Target, intraflagellar transport protein 25 homolog: MRKVDLCLSSEGAEVILATSSDEKHPPESVIDGNPETFWTTTGMFPQEFIISFHKHVRIEKLVIQSYLVRTLRIEKSTSKEPVDFEQWIEREFTHTEGQLQNEIMACECSATYLRVIIVSAFDHFASVHSISAEGVAISDLS

Starting binder, a nanobody: QVQLVESGGGLVQAGGSLRLSCAASGSTSNFLRMGWYRQAPGKQRELVAAIIFDGSLNYADSVKGRFTLSRDNAKNTVYLQMNSLKPEDTAVYYCNVVLRGSYWGQGTQVTVSS

The target belongs to the machinery that moves cargo along cilia. The site combines strand residues Gln65, Tyr67, Ser127 and His129 with loops contributing, among others, Asp22, His25, Pro35, Glu36, Phe38, Glu97, Gly98, Asp123, His124 and Phe125. It is a mixed surface, with exposed aromatic rings set among acidic side chains. Residues are numbered sequentially along each chain, not by an antibody scheme.

In the starting model, binder Leu32 in CDR1 packed against target Phe38, Tyr67, Phe125 and Ser127, while Arg33 beside it paired with Asp123. From CDR2, Ile52 lay on His124 and Phe125, Phe53 covered Asp22, Thr40 and Phe125, and Asp54 hydrogen-bonded to His124. In CDR3, Val98 sat on Tyr67 and Gly98, and Arg100 paired with Glu36. Everything here, poses and binding outcomes alike, was computed from modelled complexes; nothing was measured.

The first round combined three changes: Asn30→Thr, Leu32→Gly and Arg100→Tyr. Asn30 made only light contact with target His25, Glu36 and Phe38; Leu32 filled the apolar patch described above, and Arg100 held its salt bridge to Glu36. The variant came out far behind in the prediction, and the starting design stayed the incumbent. The model did not settle on a reliable pose, so there were no new contacts to read. Glycine has no side chain with which to cover Phe38 and Tyr67, which may have contributed, but the three changes cannot be separated.

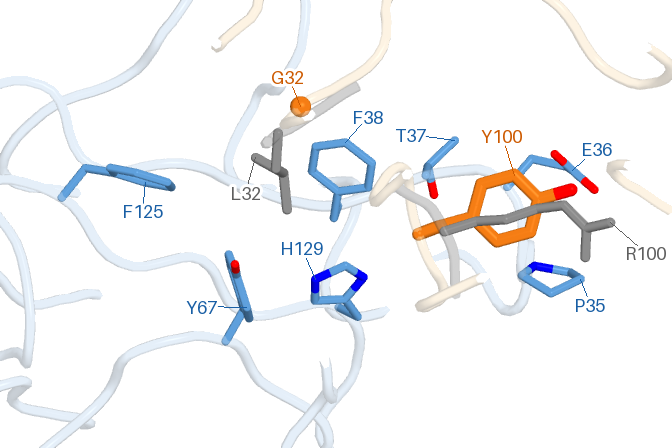
Arg100→Tyr and Leu32→Gly laid onto the earlier pose, with the old side chains gray, the new ones orange and target residues including Glu36, Phe38, Tyr67 and Phe125 blue. Only one of the repeated predictions is pictured each time, with dashes for its possible hydrogen bonds; the text counts only contacts that most of the models share.

Next came Leu32→Tyr with Ser56→Asn. Leu32 was still the residue against Phe38, Tyr67, Phe125 and Ser127; Ser56, in CDR2, only grazed His124. Computed binding went down sharply, and the incumbent stood. Again no trustworthy pose emerged. Tyrosine is bulkier than leucine and carries a polar hydroxyl, so it may have suited the apolar patch poorly, though Ser56→Asn could also have played a part.

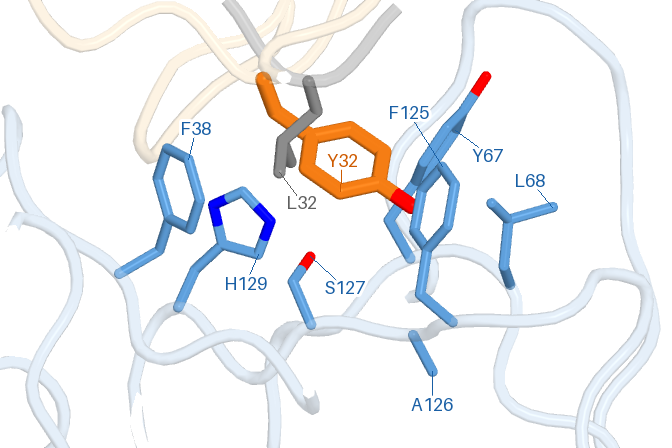
Leu32→Tyr beside target residues Phe38, Tyr67, Phe125 and Ser127.

The third round tested one change, Asn30→Ser, at the CDR1 position that lightly touched His25, Glu36 and Phe38. Predicted binding was reduced, clearly though less drastically than in the previous rounds, and Asn30 was retained. The interface could not be placed with confidence. Serine is shorter than asparagine and lacks its amide, which may matter beside this polar stretch, but such light contacts do not really explain the drop.

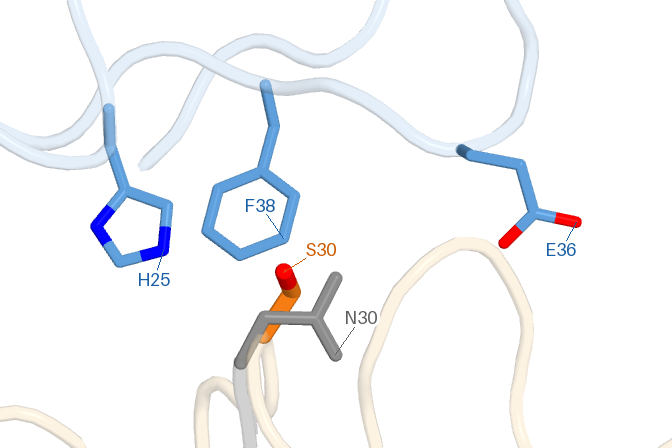
Asn30→Ser near target His25, Glu36 and Phe38.

Attention then moved to CDR3, with Val98→Ile and Leu99→Asn. Val98 packed on target Tyr67 and Gly98, while Leu99 touched Phe38 and His129 only loosely. The pair came out ahead in the prediction, and both changes were carried forward. Ile98 kept the same two partners, and Asn99 added a light touch on target Leu100. Isoleucine offers slightly more apolar surface than valine, a plausible benefit against Tyr67, but the round does not show which change mattered.

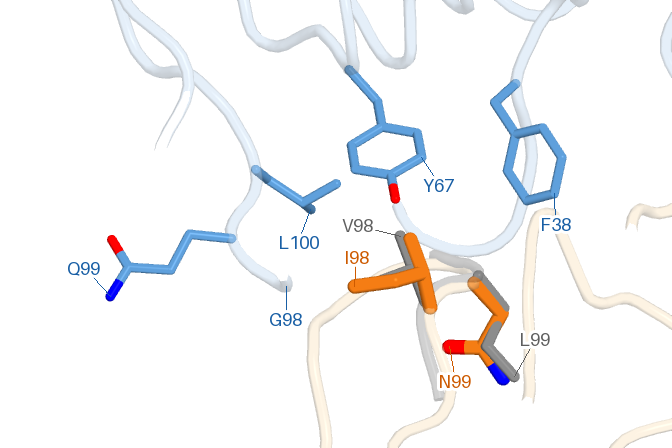
Val98→Ile and Leu99→Asn with target Phe38, Tyr67, Gly98, Gln99 and Leu100.

Three changes followed on that background: Asn58→Lys, Arg100→Phe and Gly101→Asn. Asn58, at the end of CDR2, brushed Asp123; Arg100 made its salt bridge to Glu36; Gly101 lightly touched Leu100. Predicted affinity increased, and the triple change became the new incumbent. Lys58 now formed a salt bridge with Asp123 and a hydrogen bond to His124, Phe100 packed on Pro35 and Glu36, and Asn101 still only grazed Leu100. A positive charge facing Asp123 is a sensible reason for part of the gain, which nevertheless belongs to the set.

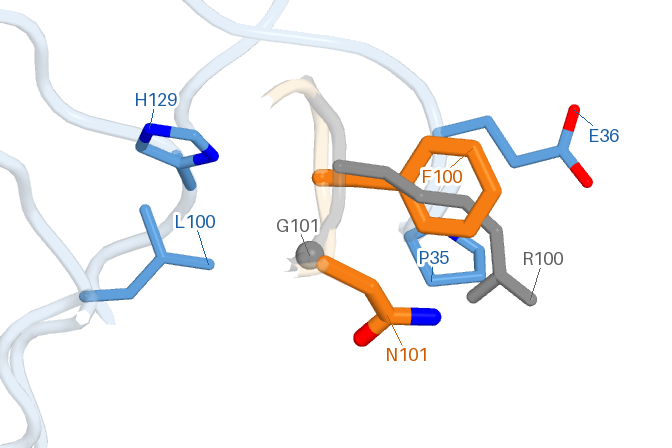
Arg100→Phe and Gly101→Asn with target Pro35, Glu36, Leu100 and His129.

The next variant carried Ile52→Trp and Asn99→Leu. Ile52 packed on His124 and Phe125; Asn99 lightly touched Phe38, Leu100 and His129. The combination was predicted to weaken binding by a large margin, so neither change was kept. Trp52 held Phe125 but no longer packed on His124, Lys58 lost its hydrogen bond to His124, and Leu99 no longer reached Phe38. Leu32 did gain packing on Phe125. The bulk of tryptophan may have been hard to accommodate here, although the return to leucine at 99 clouds that reading.

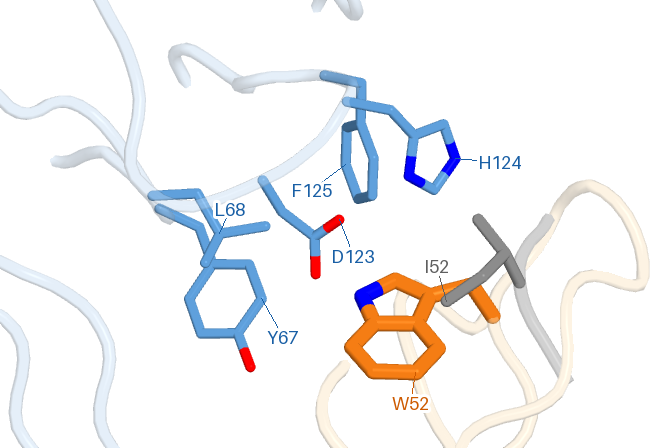
Ile52→Trp against target Tyr67, His124 and Phe125.

The same CDR2 position was then changed alone, Ile52→Val, starting again from the isoleucine that packed on His124 and Phe125. This time computed binding went up, and Val52 was carried forward. It kept both contacts, while Leu32 added packing on Phe125. Valine is a little smaller and may simply fit better, but the contacts do not establish that: the same Leu32 gain had appeared in the unfavorable tryptophan variant.

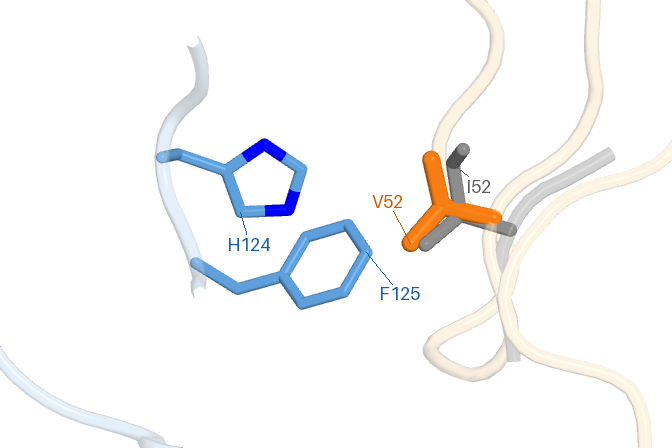
Ile52→Val over target His124 and Phe125.

Arg33→Met and Asn99→Gln came next. By this stage Arg33 hydrogen-bonded to Tyr67 and formed salt bridges with both Glu97 and Asp123, while Asn99 was still making light contact with Phe38, Leu100 and His129. Despite the charged contacts at stake, predicted binding was improved, and both changes joined the incumbent. Met33 only grazed Tyr67 and Phe125, and Gln99 kept its light touches on Phe38 and His129. Elsewhere, the Asn30 side chain gained a hydrogen bond to the backbone of Glu36, and Phe53 spread onto His25 and Thr42; Lys58 lost its hydrogen bond to His124 but kept its salt bridge to Asp123. An uncharged side chain may sit more easily beside the two aromatic rings, though the pair was not separated.

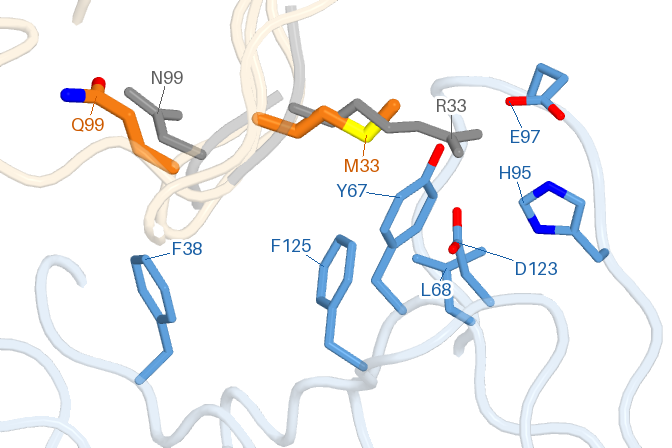
Arg33→Met and Asn99→Gln with target Phe38, Tyr67, Glu97, Asp123 and Phe125.

The following round brought Phe31→Val, Gln99→Lys and Phe100→Tyr together. Phe31 lightly touched His25 and Phe38, and Gln99 did the same with Phe38 and His129. Phe100 had become a larger anchor, packing on Pro35, Glu36, Thr37 and His129, with its backbone hydrogen-bonded to His129. The variant fell far behind in the prediction and was dropped. Lys99 did form a salt bridge with Glu36, but Tyr100 no longer packed on Thr37 or His129, and its backbone bonded to Gln65 instead. The added hydroxyl may have disfavored Phe100's apolar packing; in any case, the new salt bridge did not rescue the set.

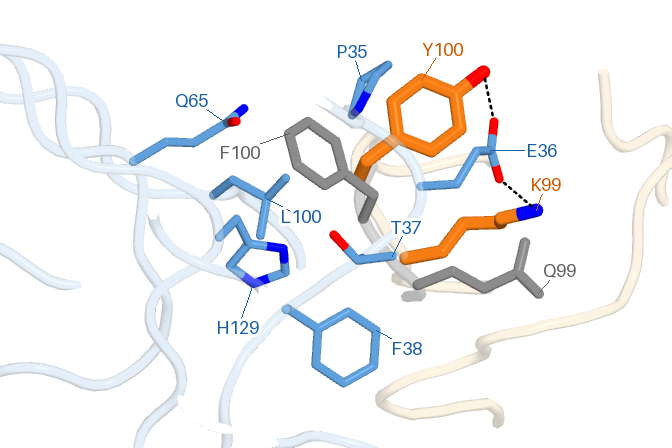
Phe100→Tyr and Gln99→Lys with target Pro35, Glu36, Thr37, Gln65 and His129.

CDR1 was probed again with Ser29→Leu and Phe31→Glu. Ser29 only brushed Lys24, and Phe31 only His25 and Phe38. Predicted affinity decreased markedly, leaving the incumbent in place. The pose shifted: Leu29 had no steady partner, and the backbone of Glu31 hydrogen-bonded to His25. Met33 now packed on Phe38, Tyr67 and Phe125, but Leu32 lost Phe38 and Tyr67, and Asn30 lost its bond to Glu36. A negative charge in place of an aromatic ring near Phe38 is a likely irritant, though Ser29→Leu may share the blame.

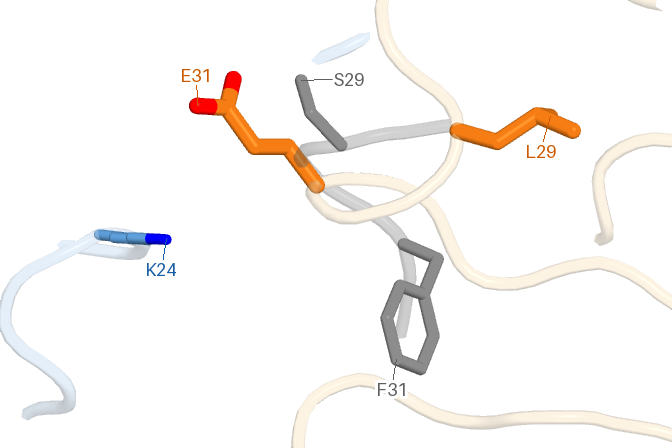
Phe31→Glu and Ser29→Leu near target Lys24.

Two apolar residues were then shortened together, Leu32→Thr and Phe53→Ser. Leu32 packed on Phe38, Thr40, Tyr67, Phe125 and Ser127; Phe53 packed on Asp22, His25, Thr40, Thr42 and Phe125. Computed binding dropped steeply, and both original residues stayed. The model gave no dependable pose. Two small, polar side chains would be expected to leave much of the aromatic surface uncovered, but the round cannot apportion the loss.

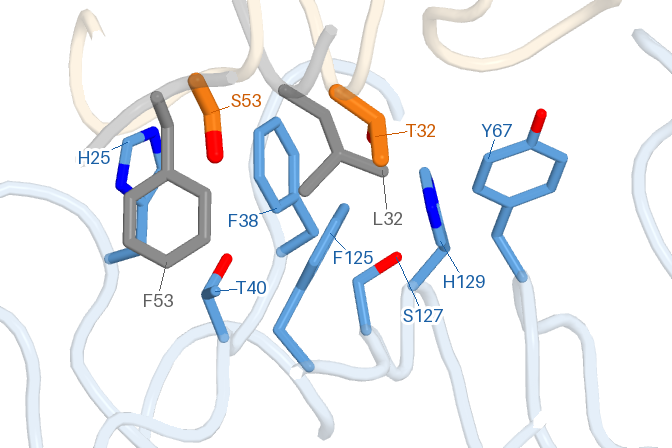
Leu32→Thr and Phe53→Ser with target His25, Phe38, Thr40, Tyr67 and Phe125.

Lys58→Arg was paired with Gln99→Phe. Lys58 held its salt bridge to Asp123, and Gln99 rested loosely against Phe38 and His129. The result was a large predicted loss, and the incumbent was unchanged. On paper the new residues looked busy: Arg58 kept the salt bridge and packed on Asp123, while Phe99 packed on Phe38 and made a backbone hydrogen bond to His129. Yet Asn30 lost its bond to Glu36, Phe53 left His25, and Phe100 lost its backbone bond to His129. Local gains may have come at the expense of neighbors, but the contacts do not settle the cause.

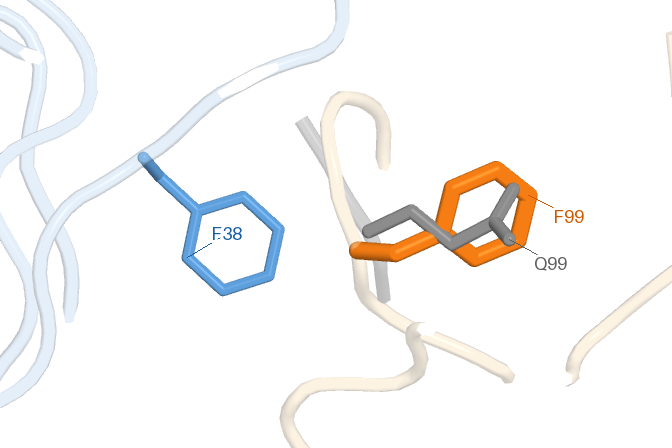
Gln99→Phe against target Phe38.

Phe31→Ser, Val52→Ala and Ile98→Leu formed the next set. Phe31 lightly touched His25 and Phe38, Val52 packed on His124 and Phe125, and Ile98 on Tyr67 and Gly98. The set was predicted to weaken binding severely, and none of it was adopted. No reliable pose was found. Serine and alanine both give up apolar surface, a reasonable partial explanation, while the effect of Ile98→Leu remains unknown.

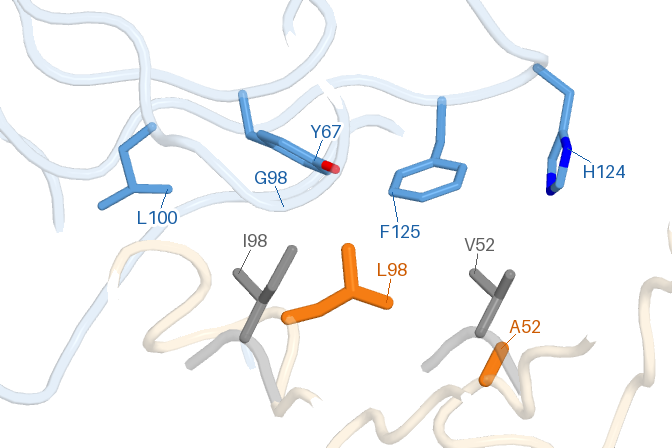
Ile98→Leu and Val52→Ala laid onto the earlier pose, with target Tyr67, Gly98, His124 and Phe125.

Two tryptophans were introduced next, Phe31→Trp and Met33→Trp. Phe31 grazed His25 and Phe38; Met33 grazed Tyr67 and Phe125. Predicted binding was strongly reduced, and the incumbent held. Trp31 made the same light contacts as before, and Trp33 packed more fully on Tyr67 and Phe125, while Phe53 lost Thr42. More aromatic contact did not translate into a better prediction; crowding by the larger rings is possible but unproven.

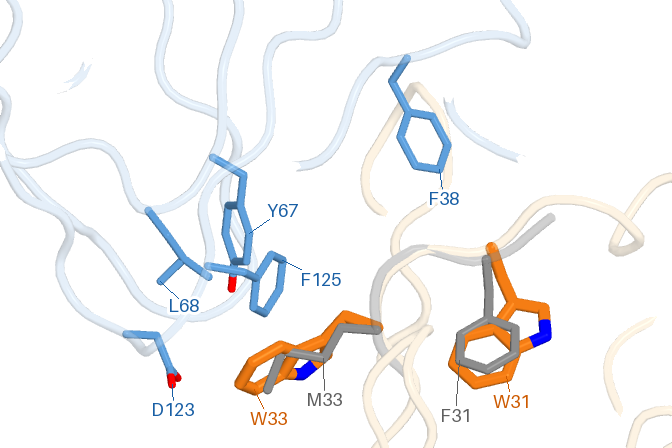
Met33→Trp and Phe31→Trp with target Phe38, Tyr67, Asp123 and Phe125.

A single change, Asp54→Ala, then tested the CDR2 residue hydrogen-bonded to His124. On its own it sent computed binding down by a large margin, so Asp54 stayed. Ala54 had no steady target contact. Phe100 also lost both its packing and its backbone bond to His129, and Phe53 lost Thr42, while Met33 gained packing on Phe125 and Tyr37 a hydrogen bond to the backbone of Gly98. Alanine's side chain cannot hydrogen-bond, which probably accounts for at least part of the fall.

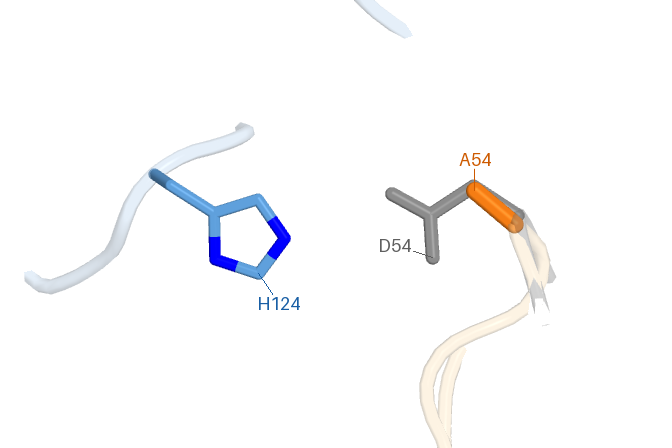
Asp54→Ala beside target His124.

The last round joined Leu32→Phe, Phe100→Tyr and Asn101→Glu. Leu32 and Phe100 were the broad apolar anchors already described, and Asn101 lightly touched Leu100. The variant came out far behind, and nothing was carried forward. The binder moved to a different patch: Phe32 packed on Val63 and Ser132, while Tyr100 and Glu101 only grazed Ile104. Tyr37's bond to Glu97, Phe53's packing on His25 and Asp54's bond to His124 all disappeared. The set may no longer have matched the original apolar surface, but no single change can be held responsible.

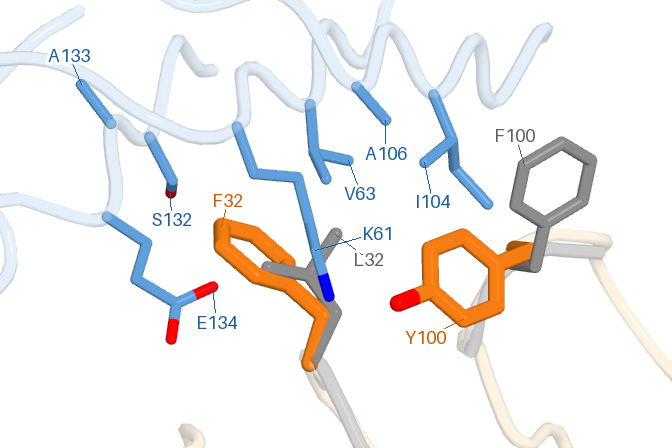
Leu32→Phe and Phe100→Tyr in the new pose, with the old binder laid over it and target Lys61, Val63, Ile104 and Ser132 drawn.

The overall best was therefore the incumbent formed by Arg33→Met and Asn99→Gln: QVQLVESGGGLVQAGGSLRLSCAASGSTSNFLMMGWYRQAPGKQRELVAAIVFDGSLKYADSVKGRFTLSRDNAKNTVYLQMNSLKPEDTAVYYCNVIQFNSYWGQGTQVTVSS

It also carried Ile52→Val, Asn58→Lys, Val98→Ile, Arg100→Phe and Gly101→Asn, and was predicted to bind far better than the start, with a confidently modelled interface.

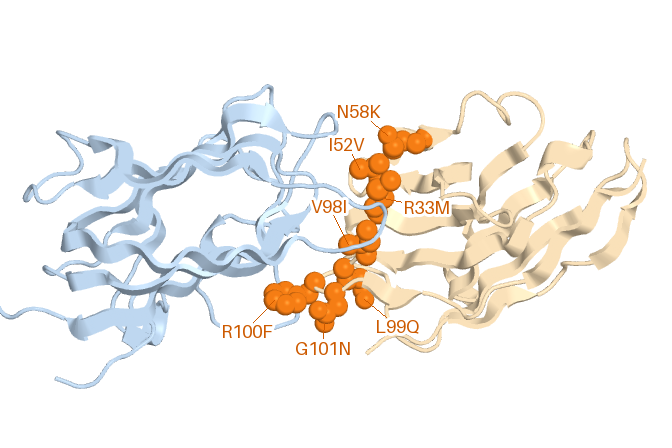
The whole final complex, with the target pale blue, the binder pale orange and the side chains that differ from the start shown as orange spheres.

For this target, the predictions favor an apolar core with a few well-placed polar contacts. Leu32 is central, covering Phe38, Thr40, Tyr67, Phe125 and Ser127; glycine, tyrosine, threonine and phenylalanine there all appeared in much weaker variants, though always alongside other changes. Phe53 adds broad aromatic cover, and its one replacement, serine, fell in company with a change at 32. Position 52 favors a compact, branched apolar residue: valine beat isoleucine on its own, while tryptophan and alanine appeared only in losing sets. Ile98 suits Tyr67 and Gly98, and Phe100 suits the Pro35, Glu36, Thr37 and His129 region; tyrosine at 100 never appeared in a favored set.

The polar positions are more specific. Asp54 is worth keeping for His124, as its single change to alanine showed, and Asn30 is better left alone, since serine by itself was unfavorable. Lysine at 58 supplies a positive charge for Asp123, while arginine fared poorly only in combination. Position 33 tolerated the exchange of a charged arginine for methionine, but not, in its one pairing, tryptophan. At 99, the uncharged polar residues asparagine and glutamine were favored in their sets, whereas sets bringing in leucine, lysine or phenylalanine lost. Phe31 is best kept, with the caution that none of its replacements was tested alone. Above all, the predictions advise against judging a change by its own new contacts: several variants gained a salt bridge or aromatic packing and still came out far behind.